# Editing a minibinder against a bacterial DNA starvation protein

The target is a bacterial DNA starvation/stationary phase protection protein.

Target sequence: MNINIGISENNRQAVANELLKILADEYVLYTKTRNAHWNIAGPDFYDKHKFFEDQFEELNEIIDRVAERIRSLGQGVRGSLGYFLSITQLAESDNEKTDSEYFIQELLVNHERIIQTLRTDIKIFESDFGDIGSSDFITGLLQDHEKMAWLLRSHMK

Starting binder, 76 residues: DEERRERIRELIDEIVQLLRRVLVLAVLAEEAERKRRASGDGDEVDELARIIAFETRQIRRNLAEVVELMRELAAL

Here is the predicted structure of the unmutated complex.
Amino acid sequence: MNINIGISENNRQAVANELLKILADEYVLYTKTRNAHWNIAGPDFYDKHKFFEDQFEELNEIIDRVAERIRSLGQGVRGSLGYFLSITQLAESDNEKTDSEYFIQELLVNHERIIQTLRTDIKIFESDFGDIGSSDFITGLLQDHEKMAWLLRSHMK
Amino acid sequence: DEERRERIRELIDEIVQLLRRVLVLAVLAEEAERKRRASGDGDEVDELARIIAFETRQIRRNLAEVVELMRELAAL
Repeated sequence: MNINIGISENNRQAVANELLKILADEYVLYTKTRNAHWNIAGPDFYDKHKFFEDQFEELNEIIDRVAERIRSLGQGVRGSLGYFLSITQLAESDNEKTDSEYFIQELLVNHERIIQTLRTDIKIFESDFGDIGSSDFITGLLQDHEKMAWLLRSHMK
Repeated sequence: DEERRERIRELIDEIVQLLRRVLVLAVLAEEAERKRRASGDGDEVDELARIIAFETRQIRRNLAEVVELMRELAAL
């Protein structure tokens, strides 16, 4: 299909490839946040159970918006867990931890890794690929992740 | 002991994920280079060169992090 939106197909594909990596990271982070929600135990259970739910609900919305941005650029989304695991920079958690300090620290590190990727991509999308629309889109994601990271960080003190 | 073993597993998993990302980037760079060599359009050649440069920088960044994680692993 011919897409005539003022960005070459090569550049649209380059942006989409980066958004797919972000999507994979978002899906892994979403799953880890749900895992924290499922497994949290201890004296702060009530507060943290709700807190992690609020965060994975926001990540769920982010996931959908990233996938739809890829589609709006005329590119396909490959929506399988195996593919996401093959391209994510995040490590999955496979342990029996239940304490809030562990989950908070683990999730915070992952948000910060995504934040750094987004900050770099914001510049590249506009300067190298001519896609200020996608640059603006992921600037919004950057701010969302910075807020979620602040909320996680606030539990550490 | 348990904390050390768990840290080792975490580092290995992180290293594996970064290496998987490097492999994906390498495939994308090879595809972009094939397109660049086949192109007769100077603007398209320039676009593909910028895409290749970006993917190469990402490979370098990921490999540098792998090296740092391997140094941490070796210290355990």

Nothing here is measured in a lab: every structure and every outcome is a computer prediction.

1. Q: With threonine in place of Glu6 and glutamine in place of Glu14, does the binder hold the target more or less avidly? A: More avidly, the prediction suggests, and this variant becomes the baseline, the design to beat. Both edits, on the binder's first helix, give up salt bridges: Glu6's with the target's Lys97 and Glu14's with its Arg113. Thr6 only grazes Lys97, but Gln14 rests against Arg113 and hydrogen-bonds to the target's backbone at Gln89. That bond may outweigh the lost charge pairs, though neither edit is tested alone.

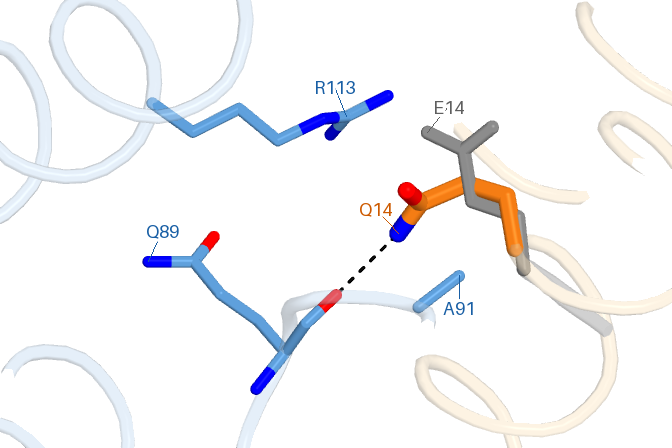
Glutamine in place of Glu14 near the target's Gln89, Ala91 and Arg113, with the old side chain gray, the new one orange and target residues blue. Throughout, dashed lines are the polar contacts of just the one model drawn; the description keeps to bonds found in a majority of the models.

2. Q: With glutamate in place of Asp13 and methionine in place of Arg20, how well does the binder bind? A: Probably about as well as before, by prediction, so the baseline stays. Position 13 skims the target's Ala91 and Glu92 with either acid. Met20 settles against the target's Ser86, which arginine only brushed, but the binder's Gln17 loses its hydrogen bonds to the target's backbone at Leu85 and Thr88. Gain and loss may cancel.

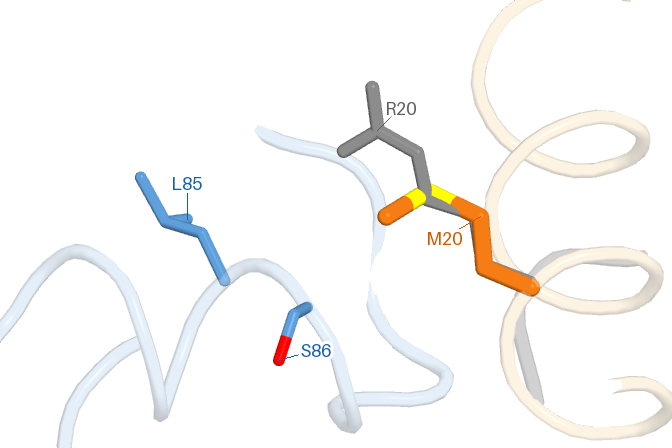
Methionine in place of Arg20, beside the target's Leu85 and Ser86.

3. Q: Might tyrosine in place of Leu28 make this a weaker binder? A: Not weaker, just about equivalent in the prediction, and the edit is not kept. Tyrosine lies against the target's Asn17 as leucine did, and its hydroxyl can hydrogen-bond to the target's Tyr83. Elsewhere, the binder's Leu25 meets the target's Lys21 while its Gln14 leaves the target's Arg113. There is evidently room for a ring here, but no clear reward.

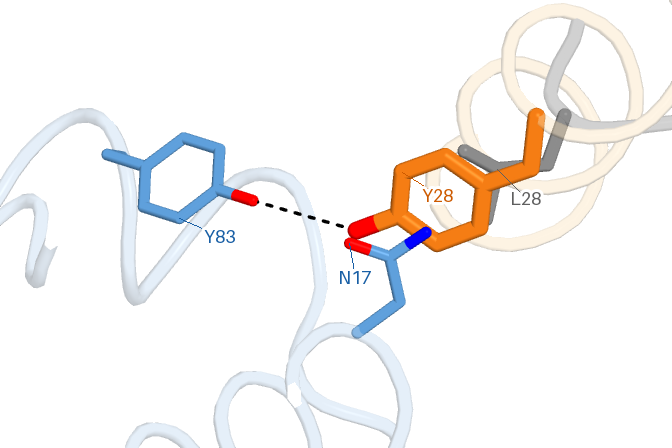
Tyrosine in place of Leu28, with the target's Asn17 and Tyr83.

4. Q: In which direction do isoleucine in place of Leu28 and alanine in place of Arg50 push binding? A: Sharply downward, as predicted, so both are dropped. Leu28 lay against the target's Asn17, and Arg50, on the second helix, just reached its Asp128. The variant cannot be placed reliably on the target, leaving no new contacts to read. Isoleucine branches close to the backbone and may fit poorly, but losing a positive charge near Asp128 could also be responsible.

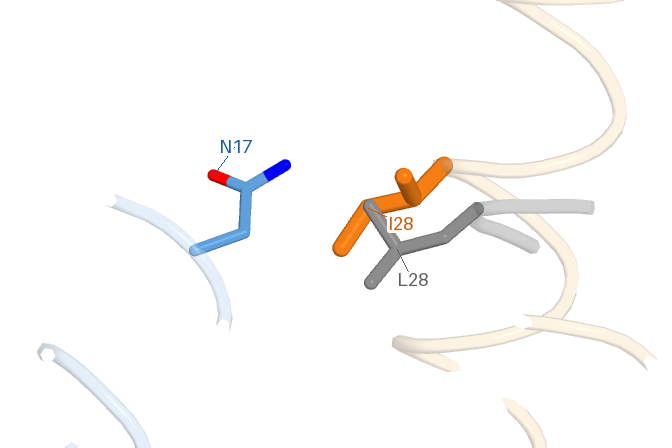
Isoleucine in place of Leu28, with the target's Asn17.

5. Q: With leucine in place of Arg21 and aspartate in place of Glu65, is the binder more or less avid? A: More avid, going by the prediction, and this is the new baseline. Leu21 keeps arginine's contact with the target's Lys21 and Gln89, but gives up a salt bridge to its Asp25 and a hydrogen bond to its Ile87 backbone. The shorter Asp65 slips out of a salt bridge with the target's Arg113, while the binder's Gln17 gains contact with the target's Thr88. Removing a positive charge from beside the target's lysine may be what helps.

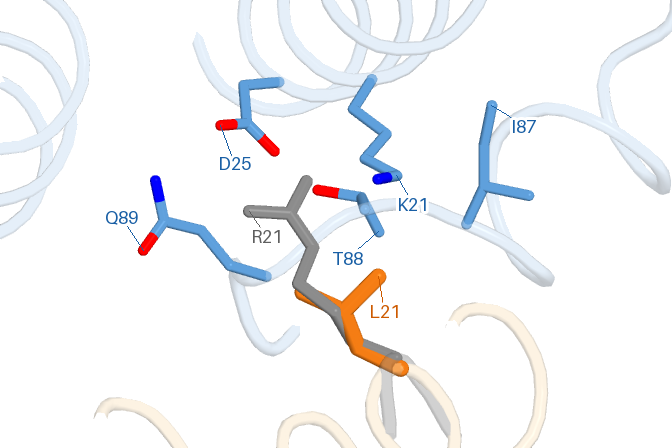
Leucine in place of Arg21, among the target's Lys21, Asp25, Ile87, Thr88 and Gln89.

6. Q: How well does the binder bind with aspartate in place of Glu47 and asparagine in place of Leu69? A: Probably far less well, according to the prediction, and the baseline stands. No trustworthy bound arrangement emerges. Glu47 hydrogen-bonded to the target's Ser8, which a shorter acid may not reach. Leu69 hardly met the target's Arg113, but asparagine is a poor helix former and could unsettle the binder's second helix. Either edit might be the cause.

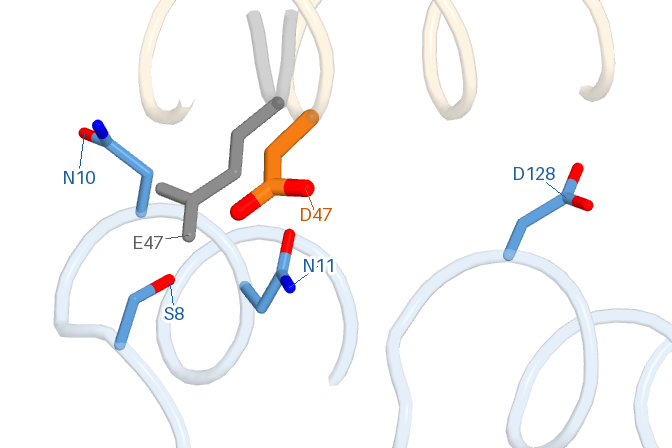
Aspartate in place of Glu47, overlaid on the earlier design's pose, with the target's Ser8, Asn10, Asn11 and Asp128.

7. Q: Would tryptophan in place of Gln14 and tyrosine in place of Lys35 weaken binding? A: No, predicted binding is about the same, and neither is kept. Trp14 preserves the hydrogen bond to the target's Gln89 backbone and trades contact with its Arg113 for its Ala91 and Val109. Tyr35 loses lysine's hydrogen bond to the target's Asn10. The binder's Gln58 gains a bond to the target's Glu18, but its Gln17 loses contact with the target's Gln89 and Leu90. The exchanges seem to balance.

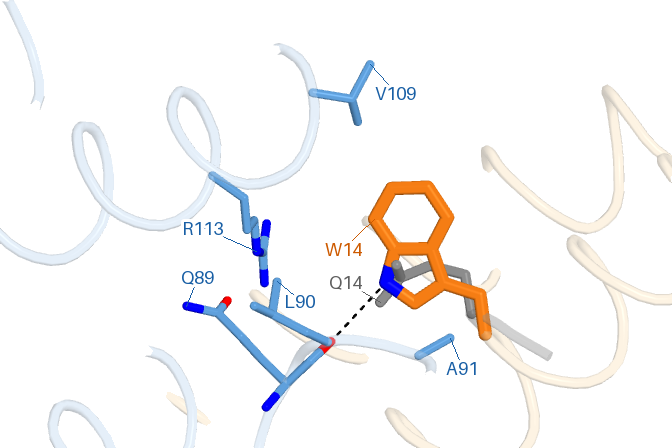
Tryptophan in place of Gln14, with the target's Gln89, Leu90, Ala91, Val109 and Arg113.

8. Q: Which way does alanine in place of Val67 move binding? A: Upward, in the prediction, and the edit joins the baseline. Neither side chain makes lasting contact with the target, so the contacts do not explain this. Alanine favors helices more than valine does and may steady the binder's second helix.

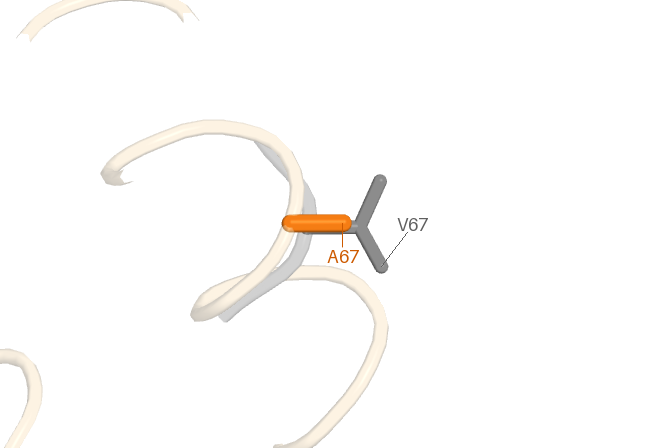
Alanine in place of Val67, with no target residue close enough to draw.

9. Q: With arginine in place of Glu44 and glutamate in place of Phe54, does the binder bind more or less avidly? A: Far less avidly, the prediction says, with no dependable pose, and both edits are discarded. Glu44 hydrogen-bonded to the target's Asn10, and Phe54 nestled against its Glu18, Ile124 and Phe129. Swapping that ring for an acid, on a greasy patch bordered by acidic residues, looks costly, although the arginine may contribute too.

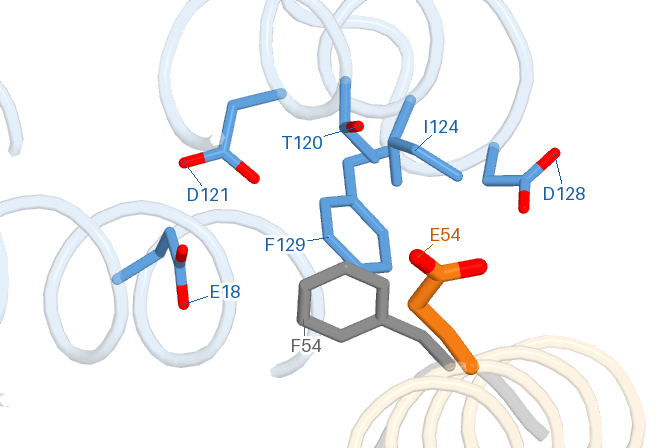
Glutamate in place of Phe54, overlaid on the earlier design's pose, with the target's Glu18, Thr120, Asp121, Ile124, Asp128 and Phe129.

10. Q: How does the binder fare with tryptophan in place of Glu10 and serine in place of Leu28? A: Its predicted binding is weaker, so the baseline is unchanged. Trp10 removes a like-charge pairing with the target's Glu106, but also loses the hydrogen bond to its Tyr102. Little Ser28 scarcely reaches the target's Asn17. Both positions give up contact, and a new touch between the binder's Leu21 and the target's Ile87 apparently cannot compensate.

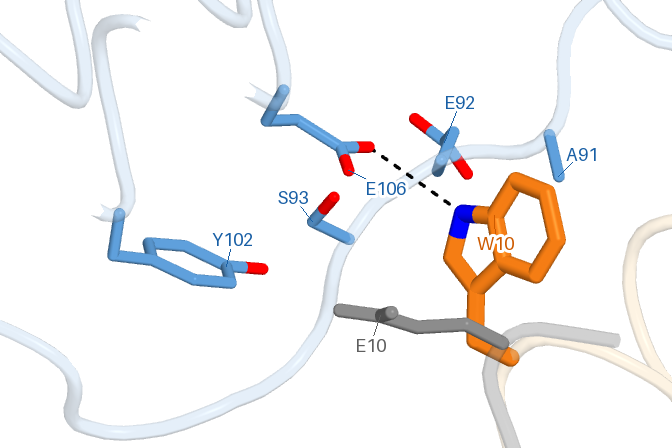
Tryptophan in place of Glu10, near the target's Ala91, Glu92, Ser93, Tyr102 and Glu106.

11. Q: Do valine in place of Arg20 and arginine in place of Leu21 make a weaker binder? A: Yes, weaker by prediction, and neither is carried forward. In this baseline, Arg20 hydrogen-bonds to the target's Leu85 backbone, whereas valine simply leans on its Ser86. Arg21 meets the target's Lys21 and Gln89 just as leucine did, bringing a positive charge next to the lysine without forming a salt bridge. Either change could account for the decline.

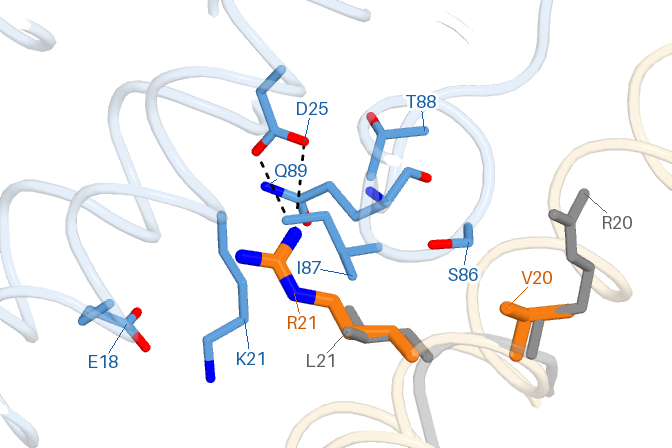
Arginine in place of Leu21 and valine in place of Arg20, with the target's Glu18, Lys21, Asp25 and Ser86 through Gln89.

12. Q: Where do alanine in place of Arg20 and histidine in place of Leu28 take binding? A: Downward, as computed, and the baseline holds. Ala20 loses the hydrogen bond to the target's Leu85 backbone and makes no lasting contact of its own. His28 still sits against the target's Asn17. The emptied position 20 is the more visible loss, but histidine may also be a poorer partner than leucine.

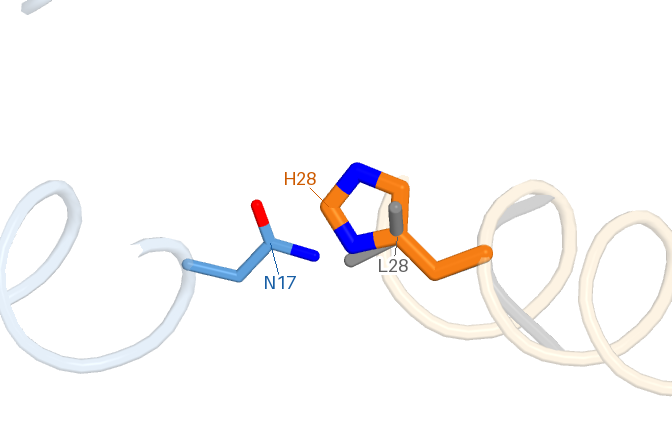
Histidine in place of Leu28, next to the target's Asn17.

13. Q: With arginine in place of both Thr6 and Leu21, is binding more or less avid? A: Less avid, it seems from the prediction, and both edits are left behind. Arg6 brings a like charge close to the target's Lys97. Arg21 recovers its salt bridge with the target's Asp25 and its bond to the Ile87 backbone, yet the binder's Glu10 and Gln17 let go of the target's Tyr102 and Thr88, respectively. Both returns to Arg21 have now fared worse, which suggests it suits the site poorly, though each came with another edit.

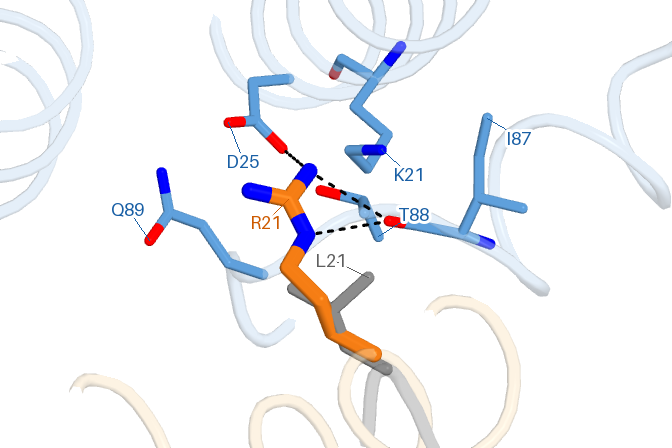
Arginine in place of Leu21, with the target's Lys21, Asp25, Ile87, Thr88 and Gln89.

14. Q: How well does the binder bind with alanine in place of Val24? A: Probably better than before, on the prediction, and this becomes the baseline. Valine pressed against the target's Ile87, while alanine only brushes that residue and Ser86. However, the binder's Leu21 now reaches the target's Ile87, its Gln14 meets the target's Ala91, and its Glu10 no longer crowds the target's Glu106. A smaller side chain may let the first helix seat more comfortably along this target loop.

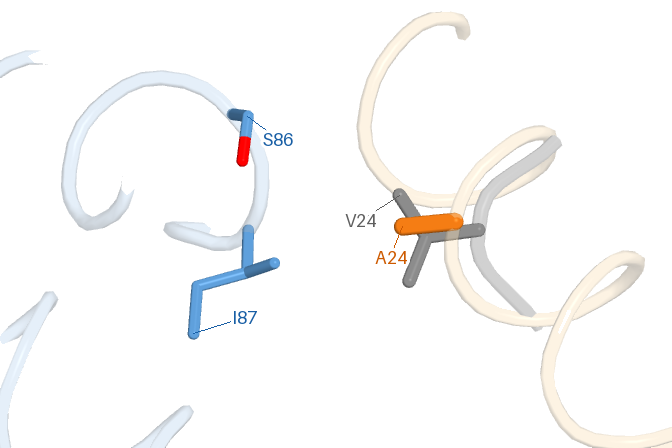
Alanine in place of Val24, beside the target's Ser86 and Ile87.

15. Q: Is the binder weakened by isoleucine in place of Arg20 and histidine in place of Leu21? A: No, it is predicted to be stronger, and both edits enter the baseline. Ile20 rests on the target's Ser86, which arginine by now only skimmed. His21 keeps contact with the target's Lys21 and Gln89, adds its Thr88, and hydrogen-bonds to its Ile87 backbone. The binder's Ala24 and Leu25 also close in on the target's Ile87 and Lys21. Usually uncharged, histidine may offer arginine's hydrogen bond without the repulsion, though the credit cannot be divided between the edits.

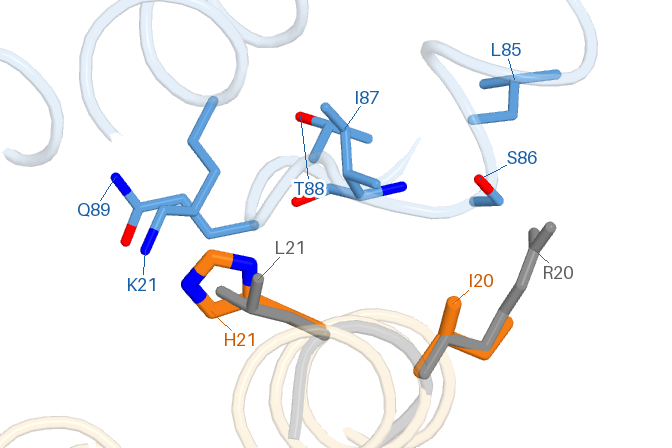
Histidine in place of Leu21 and isoleucine in place of Arg20, with the target's Lys21 and Leu85 through Gln89.

16. Q: In which direction do histidine in place of Glu44 and leucine in place of Asn62 push binding? A: Steeply downward in the prediction, so neither stays. Glu44 hydrogen-bonded to the target's Asn10, which histidine hardly reaches. Asn62 hydrogen-bonded to the target's Arg113, which leucine's side chain cannot do, and Leu62 finds no stable contact. The second helix seems to lose polar anchors at both ends of its binding face.

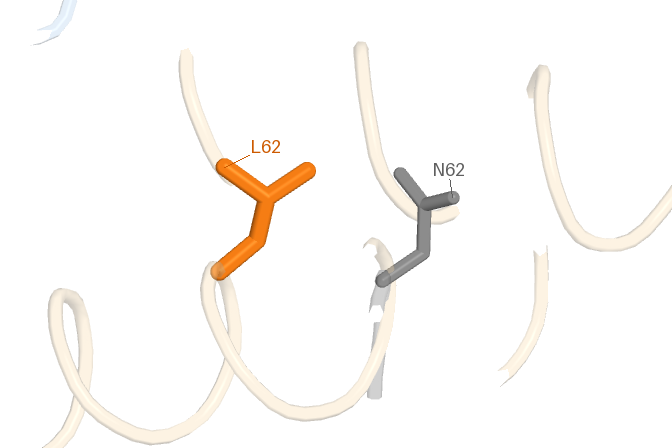
Leucine in place of Asn62, with the old binder overlaid on the new pose and no target residue close enough to draw.

17. Q: Does tyrosine in place of Phe54 make the binder more or less avid? A: Less avid, by prediction, and phenylalanine stays. The ring still lies against the target's Ile124 and Phe129, and the added hydroxyl hydrogen-bonds to its Glu18 and Asp121. That looks attractive, but the hydroxyl and both acids must shed water to meet, and the new bonds may not repay the cost.

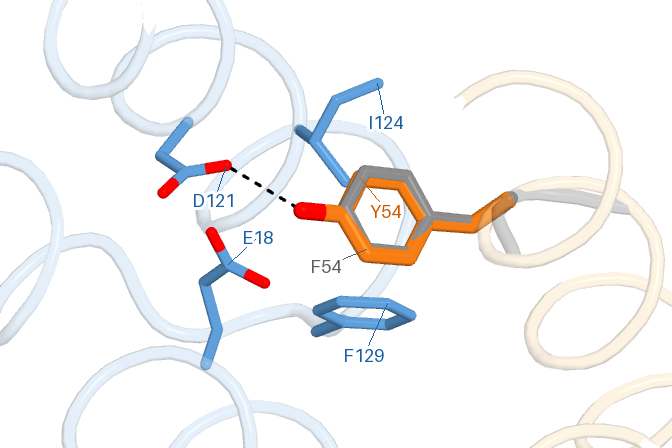
Tyrosine in place of Phe54, with the target's Glu18, Asp121, Ile124 and Phe129.

18. Q: With tryptophan in place of Gln17, how well does the binder bind? A: Much less well, the prediction indicates, and the edit is dropped. Gln17 hydrogen-bonded to the target's backbone at Leu85 and Thr88 and tucked against its loop from Thr88 to Ala91. Tryptophan loses all of this and lies against the target's Leu85 and Ser86 instead. The binder's Glu10, Leu18 and His21 lose contacts too. The loop appears to need a slim amide, which can both donate and accept hydrogen bonds.

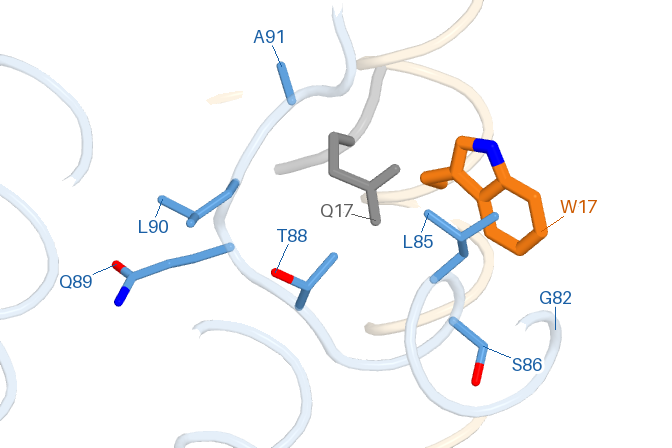
Tryptophan in place of Gln17, with the target's Gly82, Leu85, Ser86 and Thr88 through Ala91.

19. Q: Would alanine in place of Asp13 and lysine in place of Gln58 make this a weaker binder? A: Stronger, in fact, as predicted, and both are kept. Position 13 remains at the fringe, near the target's Ala91. Gln58 only grazed the target's Thr120, whereas Lys58 lies along its Glu18 and forms salt bridges with Glu18 and Asp121. The binder's Glu55 loses a salt bridge to the target's Lys21. Matching the acidic patch with a positive charge is the likeliest source of the gain, though Ala13 may help.

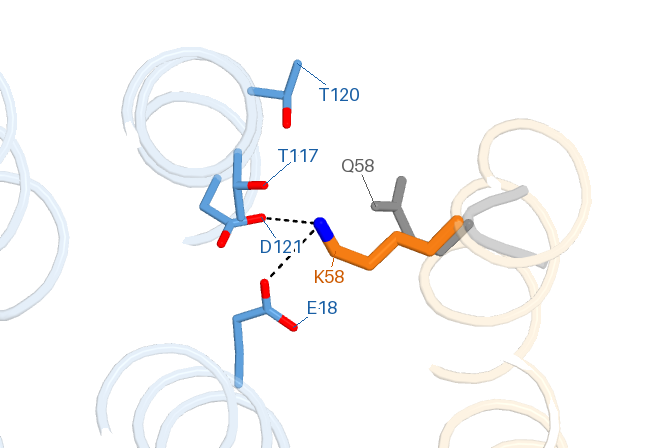
Lysine in place of Gln58, with the target's Glu18, Thr117, Thr120 and Asp121.

That last variant is the best design overall, with predicted binding far better than at the start. It carries Thr6, Ala13, Gln14, Ile20, His21, Ala24, Lys58, Asp65 and Ala67.

Final binder: DEERRTRIRELIAQIVQLLIHVLALAVLAEEAERKRRASGDGDEVDELARIIAFETRKIRRNLADVAELMRELAAL

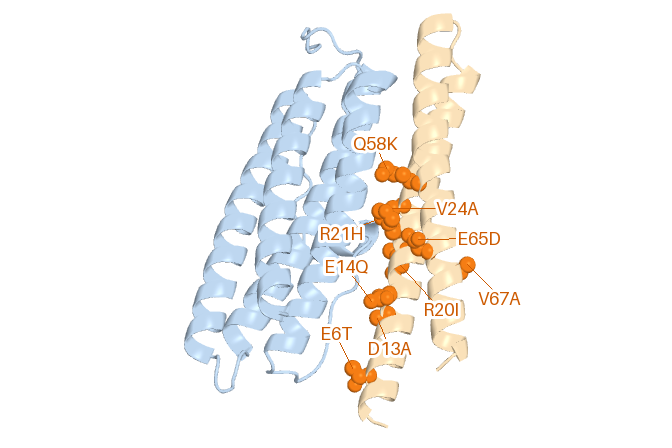
The final complex, with the target pale blue, the binder pale orange and side chains that differ from the start shown as orange spheres.

What does this target want? On the binder's first helix, the predictions favor a close fit to the target's stretch from Leu85 to Ala91. That means glutamine at 17 to bond with the backbone, a small alanine at 24, and isoleucine at 20 together with histidine at 21. Glu10 bonds to the target's Tyr102, and either leucine or tyrosine at 28 covers its Asn17.

On the second helix, they favor hydrophobic Ile51 and Phe54 over the target's Phe129, with lysine at 58 facing its Glu18 and Asp121. Polar anchors flank this core: Glu44 and Glu47 reach the target's Asn10 and Ser8, while Asn62 and Asp65, which forms a salt bridge in the final model, meet its Arg113. Alanine is preferred to valine at 67, away from the interface.

The predictions argue against tryptophan at 17 and tyrosine at 54. Less firmly, since these edits came in pairs, they discourage an acid at 54, arginine at 6 or 21 beside the target's lysines, isoleucine, serine or histidine at 28, and disturbing the polar anchors at 44, 47 and 62.